# Editing a nanobody against a PqqD family protein

The target is a PqqD family protein from an Alphaproteobacteria bacterium. Its binding site is a mostly helical surface, bordered by the N-terminus and by loop and strand residues further along the chain.

Target sequence: MKPETRYKLDTKALTFEKFDDELIVINLARGTYSSLTGGAPAIFDLLAEARSATDIARLFGFDPDKSLERVSEIAAFLHLLVDNGFVGCVADGPSSPPPPNPFAWSEPAIEVFHDLSDLMKLDPIHEVDAEAGWPTKPQ

Starting nanobody (VHH): QVQLQESGGGLVQPGGSLRLSCAASGSPISSYLVGWYRQAPGKQREPVAISVIYDEAFYAEPVKGRFTISRDNAQNKVYLQMNSLKPEDTAVYYCWLKRELSSSESWGQGTQVTVSS

Co-folded model of the target and the binder:
Amino acid sequence: MKPETRYKLDTKALTFEKFDDELIVINLARGTYSSLTGGAPAIFDLLAEARSATDIARLFGFDPDKSLERVSEIAAFLHLLVDNGFVGCVADGPSSPPPPNPFAWSEPAIEVFHDLSDLMKLDPIHEVDAEAGWPTKPQ
Amino acid sequence: QVQLQESGGGLVQPGGSLRLSCAASGSPISSYLVGWYRQAPGKQREPVAISVIYDEAFYAEPVKGRFTISRDNAQNKVYLQMNSLKPEDTAVYYCWLKRELSSSESWGQGTQVTVSS
């Protein structure tokens, strides 16, 4: 097994909007909406580029070799995002240096709601990157 | 309540191999973070290898390429294959698991690994 599985947002059927410390994601393909809190919105933003759990740990300011618990928790959360249709696994992605000011770590959390009709009006056009929805997807 | 029992420790020469086993009871391990920690004399307990799910695992730098963690969800067991052992690998090895939705951790009793000529 390779420790460098990389993950990237699959925005084809998603629309999303931030509210204070909460990210609301609508998954049109599955008819769900989700509330992402804690560290989850930051991880979501980082996955605009293909990144591994170790990449994300470094971007939060952890040394992955000394913070195995943190890397493992991030990886477990990434698998939860795959299971819920937010991200896909990709072969390679850019390498990023650690930021000068690492993101403050907070445990990521997600709640998934399966009845989209309960959600207040959302305008999917306002927060969607229309260019990311081109007919041809990167392979 | 999850209970963990390690086995497979012992005395081995440098360059040798050991396979640690951890039997879990009380709950299936399939949805847990599972792993191995070790504590050498006079040192703090440190993580060695952690398995998340399926085939994804993370290793401490000193053991990369030499140790392999694996799990058998059907038998509810976790393994640590330890190759090319060095004297600095001498420690008590602990099986560990944690539920992601809880701060609750479970620890085994430990199994001694001694690498000495």
């Amino acid at each position: 097994m390779k420790p460098e599985t990389r993950y990237k947002l699959d925005t084809k059927a998603l629309t999303f909007e931030k509210f204070d410390d909460e990210l609301i994601v609508i998954n049109l393909a599955r008819g769900t909406y989700s509330s992402l809190t804690g560290g989850a919105p930051a991880i979501f933003d980082l996955l605009a580029e293909a990144r591994s759990a170790t990449d994300i740990a470094r971007l939060f300011g952890f040394d992955p070799d000394k913070s195995l618990e943190r890397v493992s928790e991030i990886a477990a959360f990434l698998h939860l995002l795959v299971d819920n249709g937010f991200v896909g696994c990709v072969a390679d992605g850019p390498s990023s240096p650690p930021p000068p000011n690492p993101f403050a770590w907070s445990e990521p959390a997600i709640e998934v709601f399966h009845d989209l009709s309960d959600l207040m009006k959302l305008d999917p056009i306002h927060e969607v990157d229309a260019e990311a929805g081109w007919p041809t997807k990167p392979q | 309540q999850v209970q963990l029992q390690e086995s497979g420790g012992g005395l081995v020469q440098p360059g040798g191999s050991l396979r640690l086993s951890c039997a879990a009871s009380g709950s299936p391990i399939s949805s847990y973070l599972v792993g191995w920690y070790r504590q050498a004399p006079g040192k703090q307990r440190e993580p060695v290898a952690i398995s998340v799910i399926y085939d994804e695992a993370f290793y401490a730098e000193p053991v990369k390429g030499r140790f392999t963690i694996s799990r058998d969800n059907a038998q509810n067991k976790v393994y640590l294959q330890m190759n090319s052992l060095k004297p600095e690998d001498t420690a008590v090895y602990y099986c560990w698991l944690k539920r992601e939705l809880s701060s609750s951790e479970s620890w085994g009793q430990g199994t001694q690994v001694t690498v000495s000529s």

Numbering is sequential along each chain, rather than by an antibody scheme. Every structure and outcome here is a computed prediction; binding has not been measured.

## 1. Position 53

Changing the binder's isoleucine 53 to threonine, in CDR2, is predicted to boost binding. Ile53 only rests against target His79, whereas Thr53 hydrogen-bonds to it, including through the backbone. A small polar residue plausibly suits the histidine ring. This mutant becomes the working design.

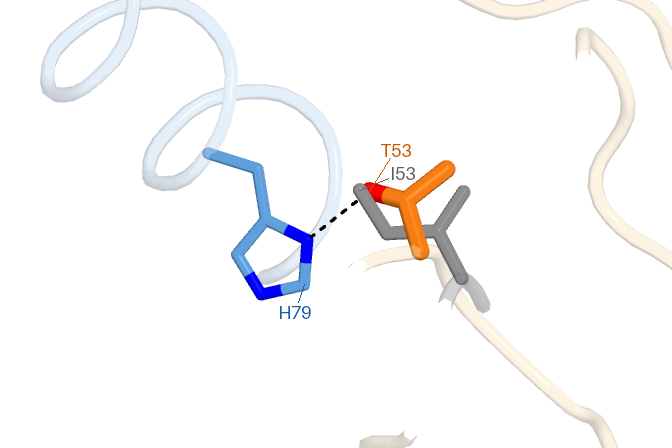
Isoleucine 53 (gray) to threonine (orange), with target His79 in blue. Each close-up shows one of several predicted models, with close polar atoms joined by dashes; the description keeps to bonds found in a majority of the models.

## 2. Positions 54, 58, 96 and 101

With tyrosine 54 to glutamate and phenylalanine 58 to tyrosine in CDR2, plus tryptophan 96 to lysine and leucine 101 to asparagine in CDR3, predicted affinity is higher. Lys96 replaces packing on target Glu69 with a salt bridge. Asn101 keeps target Leu80 and hydrogen-bonds to the Ile110 backbone, while Tyr58 trades target Thr54 for Pro3.

The new pairings may outweigh the losses: position 54 leaves target His79, Val82 and Asp83, and Thr53 reverts to simple packing. All four edits carry forward, with no way to divide the credit.

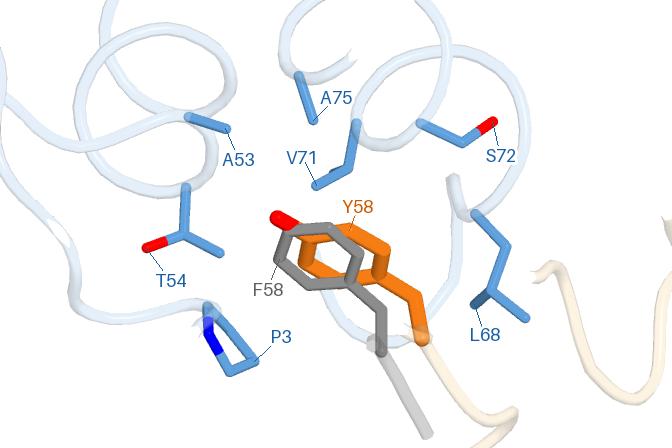
Phenylalanine 58 to tyrosine near target Pro3, Thr54, Val71, Ser72 and Ala75.

## 3. Positions 100 and 102

The mutant with glutamate 100 to isoleucine and serine 102 to glycine, both in CDR3, comes out ahead in the prediction. Ile100 adds target Leu80 to the existing Ala76 contact, and this nonpolar patch probably prefers hydrocarbon to carboxylate. Position 102 grazes target Glu107 either way. Both edits join the working design.

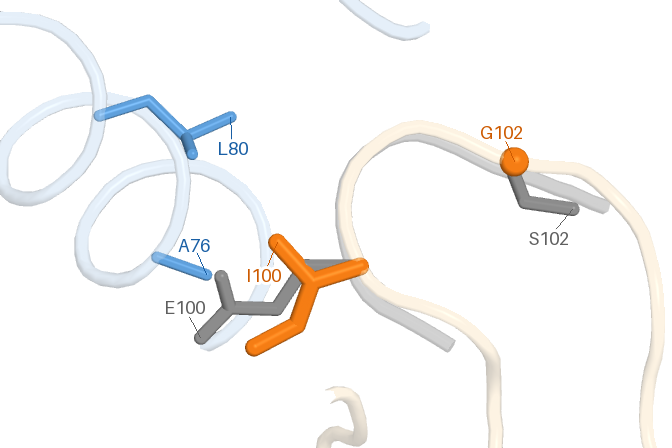
Glutamate 100 to isoleucine and serine 102 to glycine, with target Ala76 and Leu80.

## 4. Positions 55, 56, 58 and 100

Aspartate 55 to serine, glutamate 56 to threonine, tyrosine 58 to valine and isoleucine 100 to methionine are together predicted to diminish binding sharply. The mutant cannot be placed reliably, so its contacts are unknown. Shorter side chains may forfeit Glu56's hydrogen bond to target His79 and Tyr58's broad packing. The edits are dropped.

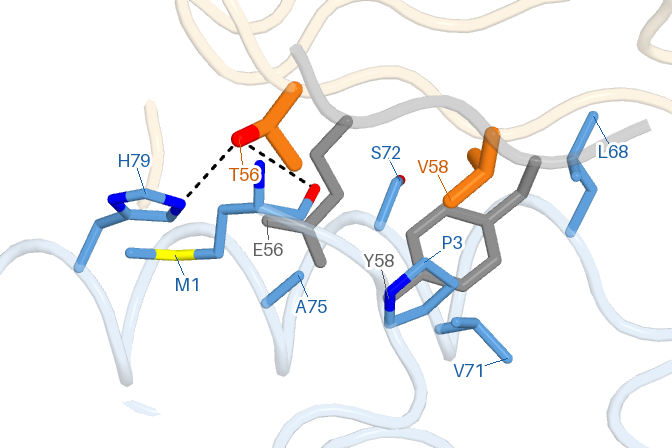
Tyrosine 58 to valine and glutamate 56 to threonine near target Pro3, Val71, Ala75 and His79.

## 5. Positions 53, 56, 96 and 102

After threonine 53 to tyrosine, glutamate 56 to aspartate, lysine 96 to glutamate and glycine 102 to phenylalanine, predicted affinity is much lower. Reversing the charge at 96 removes the salt bridge to target Glu69, a likely cost. Asp56 still bonds to target His79 but loses Met1 and Lys2. Tyr53 stays on His79, and Phe102 meets target Glu107 as binder Lys98 loses its bridge there. The working design stands.

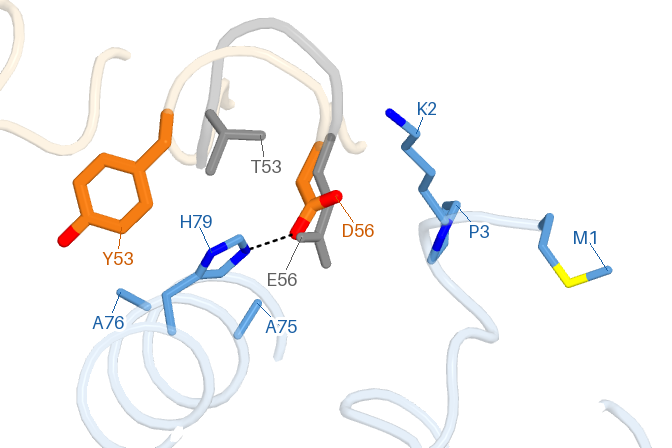
Glutamate 56 to aspartate and threonine 53 to tyrosine near target Met1, Lys2 and His79.

## 6. Positions 33, 52, 56 and 102

Combining leucine 33 to glutamine, valine 52 to tyrosine, glutamate 56 to valine and glycine 102 to tyrosine puts the mutant far behind in the prediction. No trustworthy pose emerges. Leu33, in CDR1, and Val52 both normally lie against target Ser72 and Ala76, where added polarity or bulk may fit poorly. Nothing is kept.

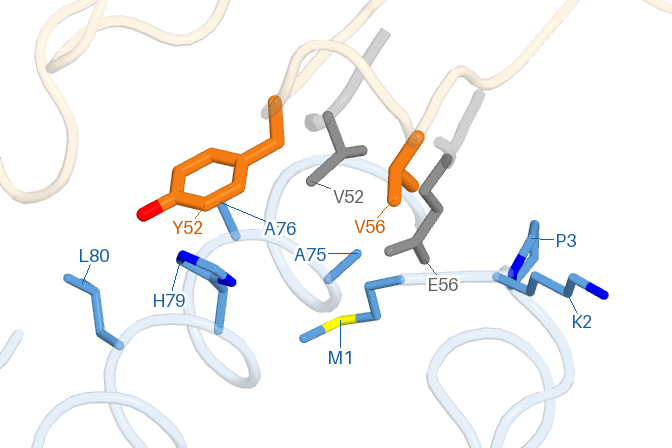
Valine 52 to tyrosine and glutamate 56 to valine near target Met1, Ala75, Ala76 and His79.

## 7. Positions 55 and 58

Aspartate 55 to alanine with tyrosine 58 to arginine is predicted to diminish binding. Position 55 gives up only a glancing touch on target Met1. Arg58 bridges to target Glu4 and keeps Val71, but abandons Pro3, Ser72 and Ala75; binder Lys64 also loses target Asp65. The new ion pair seems a poor exchange for the ring's packing, and the mutant is set aside.

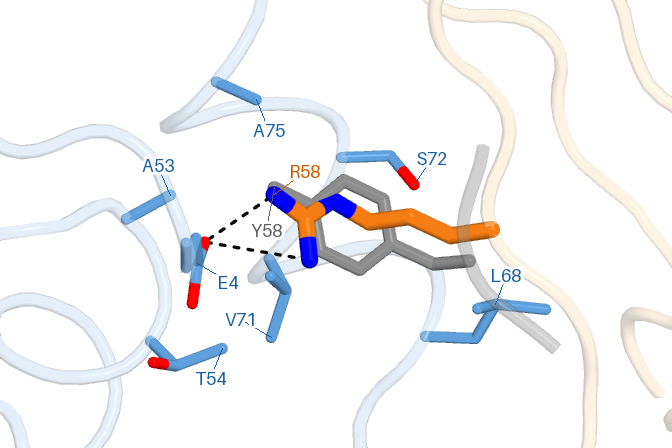
Tyrosine 58 to arginine near target Glu4, Val71, Ser72 and Ala75.

## 8. Positions 31, 56, 96 and 101

Serine 31 to asparagine, glutamate 56 to aspartate, lysine 96 to tryptophan and asparagine 101 to glycine give lower predicted affinity. Position 31 has no lasting contact in either form. The other edits remove polar links to target His79, Glu69 and the Ile110 backbone, respectively, and any of these losses could matter. None carries forward.

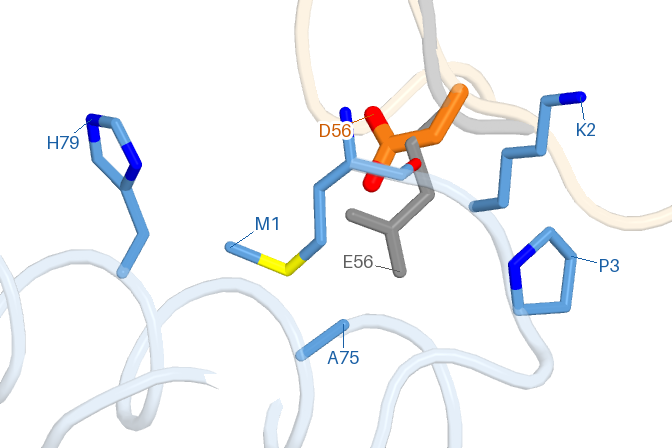
Glutamate 56 to aspartate near target Met1, Lys2 and His79.

## 9. Positions 55, 58, 98 and 101

The mutant carrying aspartate 55 to serine, tyrosine 58 to tryptophan, lysine 98 to phenylalanine and asparagine 101 to threonine falls far behind in the prediction. Trp58 still packs widely, reaching target Ala53 and Leu68. The trouble may lie in CDR3: Phe98 brings a neutral ring to target Glu69 and Glu73 and cannot bridge to Glu107, while Thr101 loses target Leu80 and Ile110. The working design is unchanged.

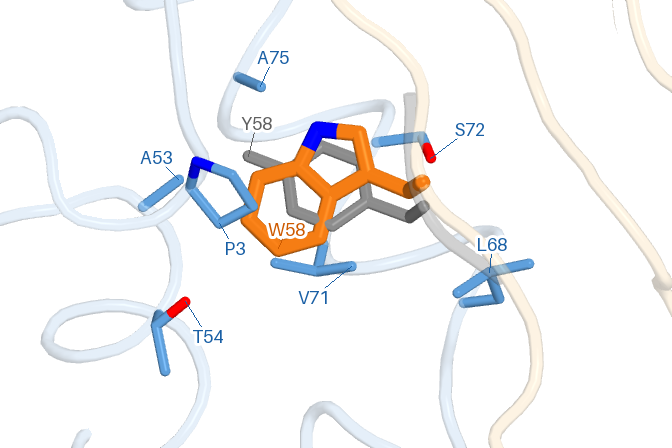
Tyrosine 58 to tryptophan near target Pro3, Ala53, Leu68, Val71 and Ala75.

## 10. Positions 52, 58, 98 and 102

Predicted affinity is far lower with valine 52 to leucine, tyrosine 58 to arginine, lysine 98 to arginine and glycine 102 to aspartate. The binder's placement is too uncertain to read contacts. Crowding at 52, loss of the ring at 58, or an acid near target Glu107 might each contribute. These edits are discarded.

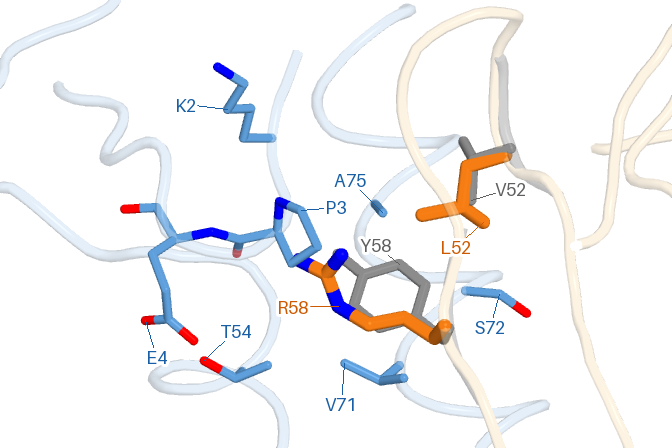
Tyrosine 58 to arginine and valine 52 to leucine, overlaid on the working design's pose near target Glu4, Val71, Ser72 and Ala75.

## 11. Positions 53, 58, 101 and 102

Threonine 53 to isoleucine, tyrosine 58 to phenylalanine, asparagine 101 to leucine and glycine 102 to serine restore starting residues and are predicted to diminish binding. Ile53 still meets target His79, but Phe58 loses Pro3. Leu101 keeps target Leu80 yet lacks the amide to bond with the Ile110 backbone, a plausible cost. The reversions are not adopted.

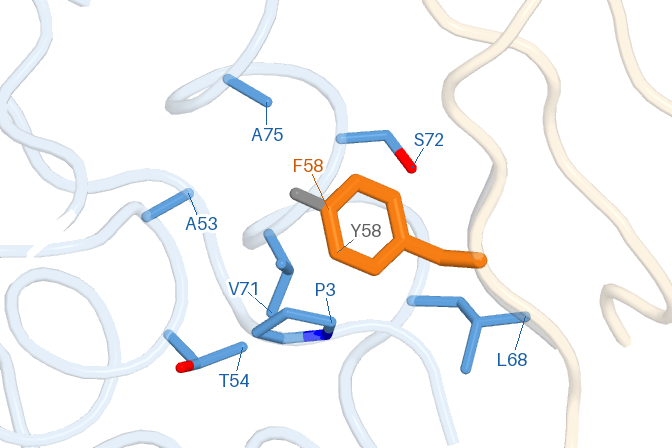
Tyrosine 58 to phenylalanine near target Pro3, Val71, Ser72 and Ala75.

## 12. Positions 56 and 102

Glutamate 56 to lysine with glycine 102 to asparagine comes out behind in the prediction. Lys56 loses target Met1, Lys2 and His79, perhaps because a positive charge is unwelcome beside the N-terminus. Asn102 merely brushes target Glu107, as glycine does, so suspicion falls mainly on position 56. The working design stays.

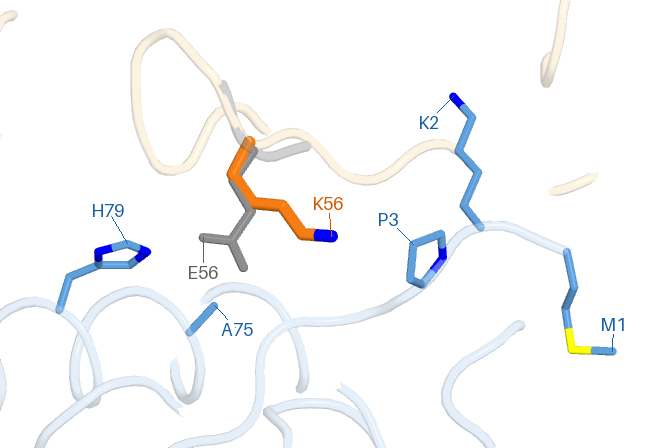
Glutamate 56 to lysine near target Met1, Lys2 and His79.

## 13. Positions 53, 56, 58 and 101

Threonine 53 to valine, glutamate 56 to isoleucine, tyrosine 58 to phenylalanine and asparagine 101 to leucine leave predicted affinity much lower. Val53 and Phe58 preserve their packing, and Leu101 spreads over target Phe77, Leu80 and Pro108. However, the hydrogen bonds from 56 to target His79 and from 101 to target Ile110 vanish. Nonpolar contact apparently cannot replace them, and the mutant is dropped.

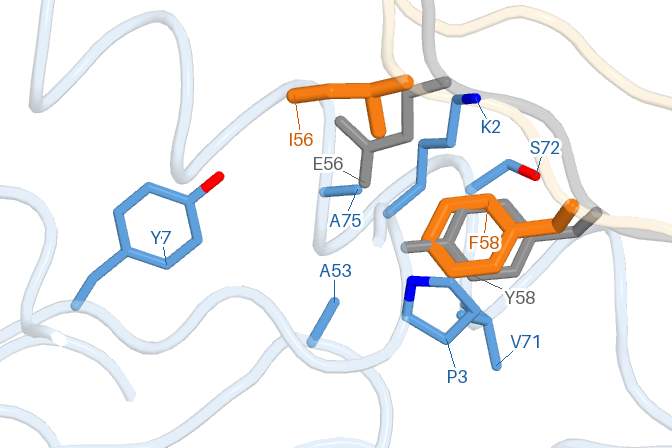
Tyrosine 58 to phenylalanine and glutamate 56 to isoleucine near target Pro3, Tyr7, Val71 and Ala75.

## 14. Positions 52 and 98

Valine 52 to tyrosine with lysine 98 to arginine is predicted to diminish binding greatly. Tyr52 keeps target Ala75 but loses Ser72 and Ala76, suggesting that the ring is too large to sit there. Arg98 bridges to target Glu73 and Glu107 but also approaches the like-charged Arg70. Either edit could be responsible, and neither is retained.

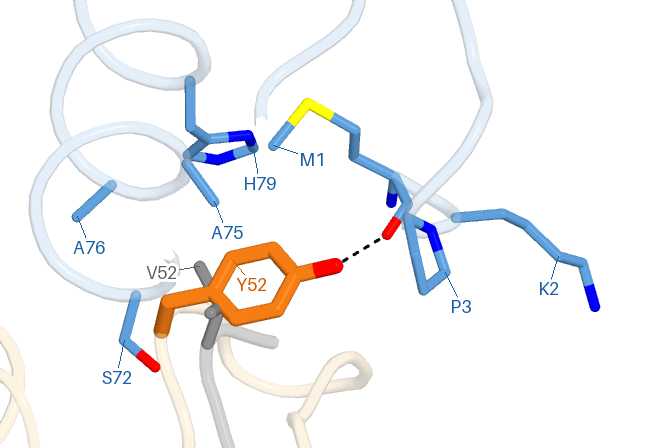
Valine 52 to tyrosine near target Ser72, Ala75 and Ala76.

## 15. Positions 58 and 100

Tyrosine 58 to phenylalanine with isoleucine 100 to valine leaves predicted affinity about level. Phe58 keeps target Pro3, Val71, Ser72 and Ala75, and Val100 keeps Ala76 and Leu80. The tyrosine hydroxyl and isoleucine's extra carbon both appear dispensable. With no clear gain, the working design remains.

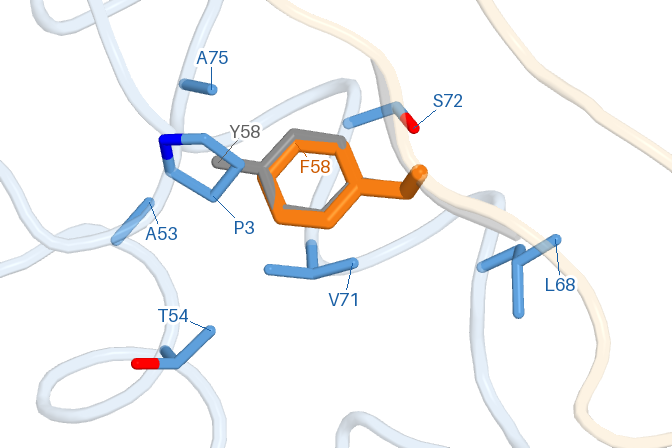
Tyrosine 58 to phenylalanine beside target Pro3, Val71, Ser72 and Ala75.

## What this target wants

The best design is mutant 3, which has a confidently modelled interface and comes out far ahead of the start in the prediction.

Final sequence: QVQLQESGGGLVQPGGSLRLSCAASGSPISSYLVGWYRQAPGKQREPVAISVTEDEAYYAEPVKGRFTISRDNAQNKVYLQMNSLKPEDTAVYYCKLKRINGSSESWGQGTQVTVSS

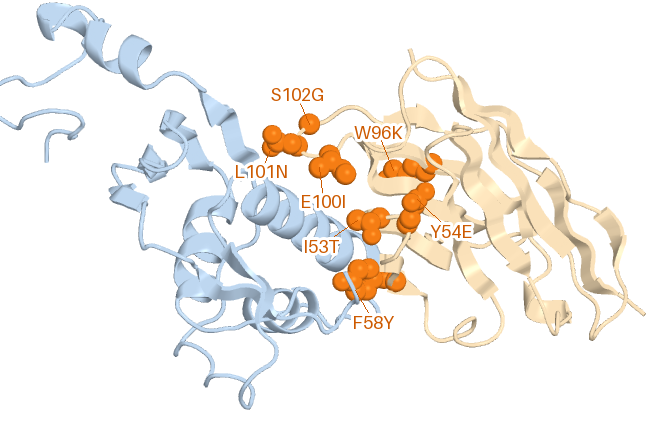
The final complex, with the target pale blue, the binder pale orange and side chains that differ from the start as orange spheres.

The predictions favor nonpolar packing along the target helix spanning Leu68 to Leu80. The binder supplies Leu33, Ile50, a compact Val52, tyrosine or phenylalanine at 58, and isoleucine or valine at 100.

Around that core, they favor matched polar partners. Binder Tyr37 and Lys96 engage target Glu69, while Lys64 pairs with target Asp65 and Lys98 with target Glu107. Binder Thr53 and Glu56 meet target His79, and Asn101 bonds to the target's Ile110 backbone.

The predictions argue against enlarging binder position 52, removing the ring at 58, giving up lysine at 96 or 98, and replacing Glu56 or Asn101. Because nearly all edits come in groups, these single-position preferences remain inferences.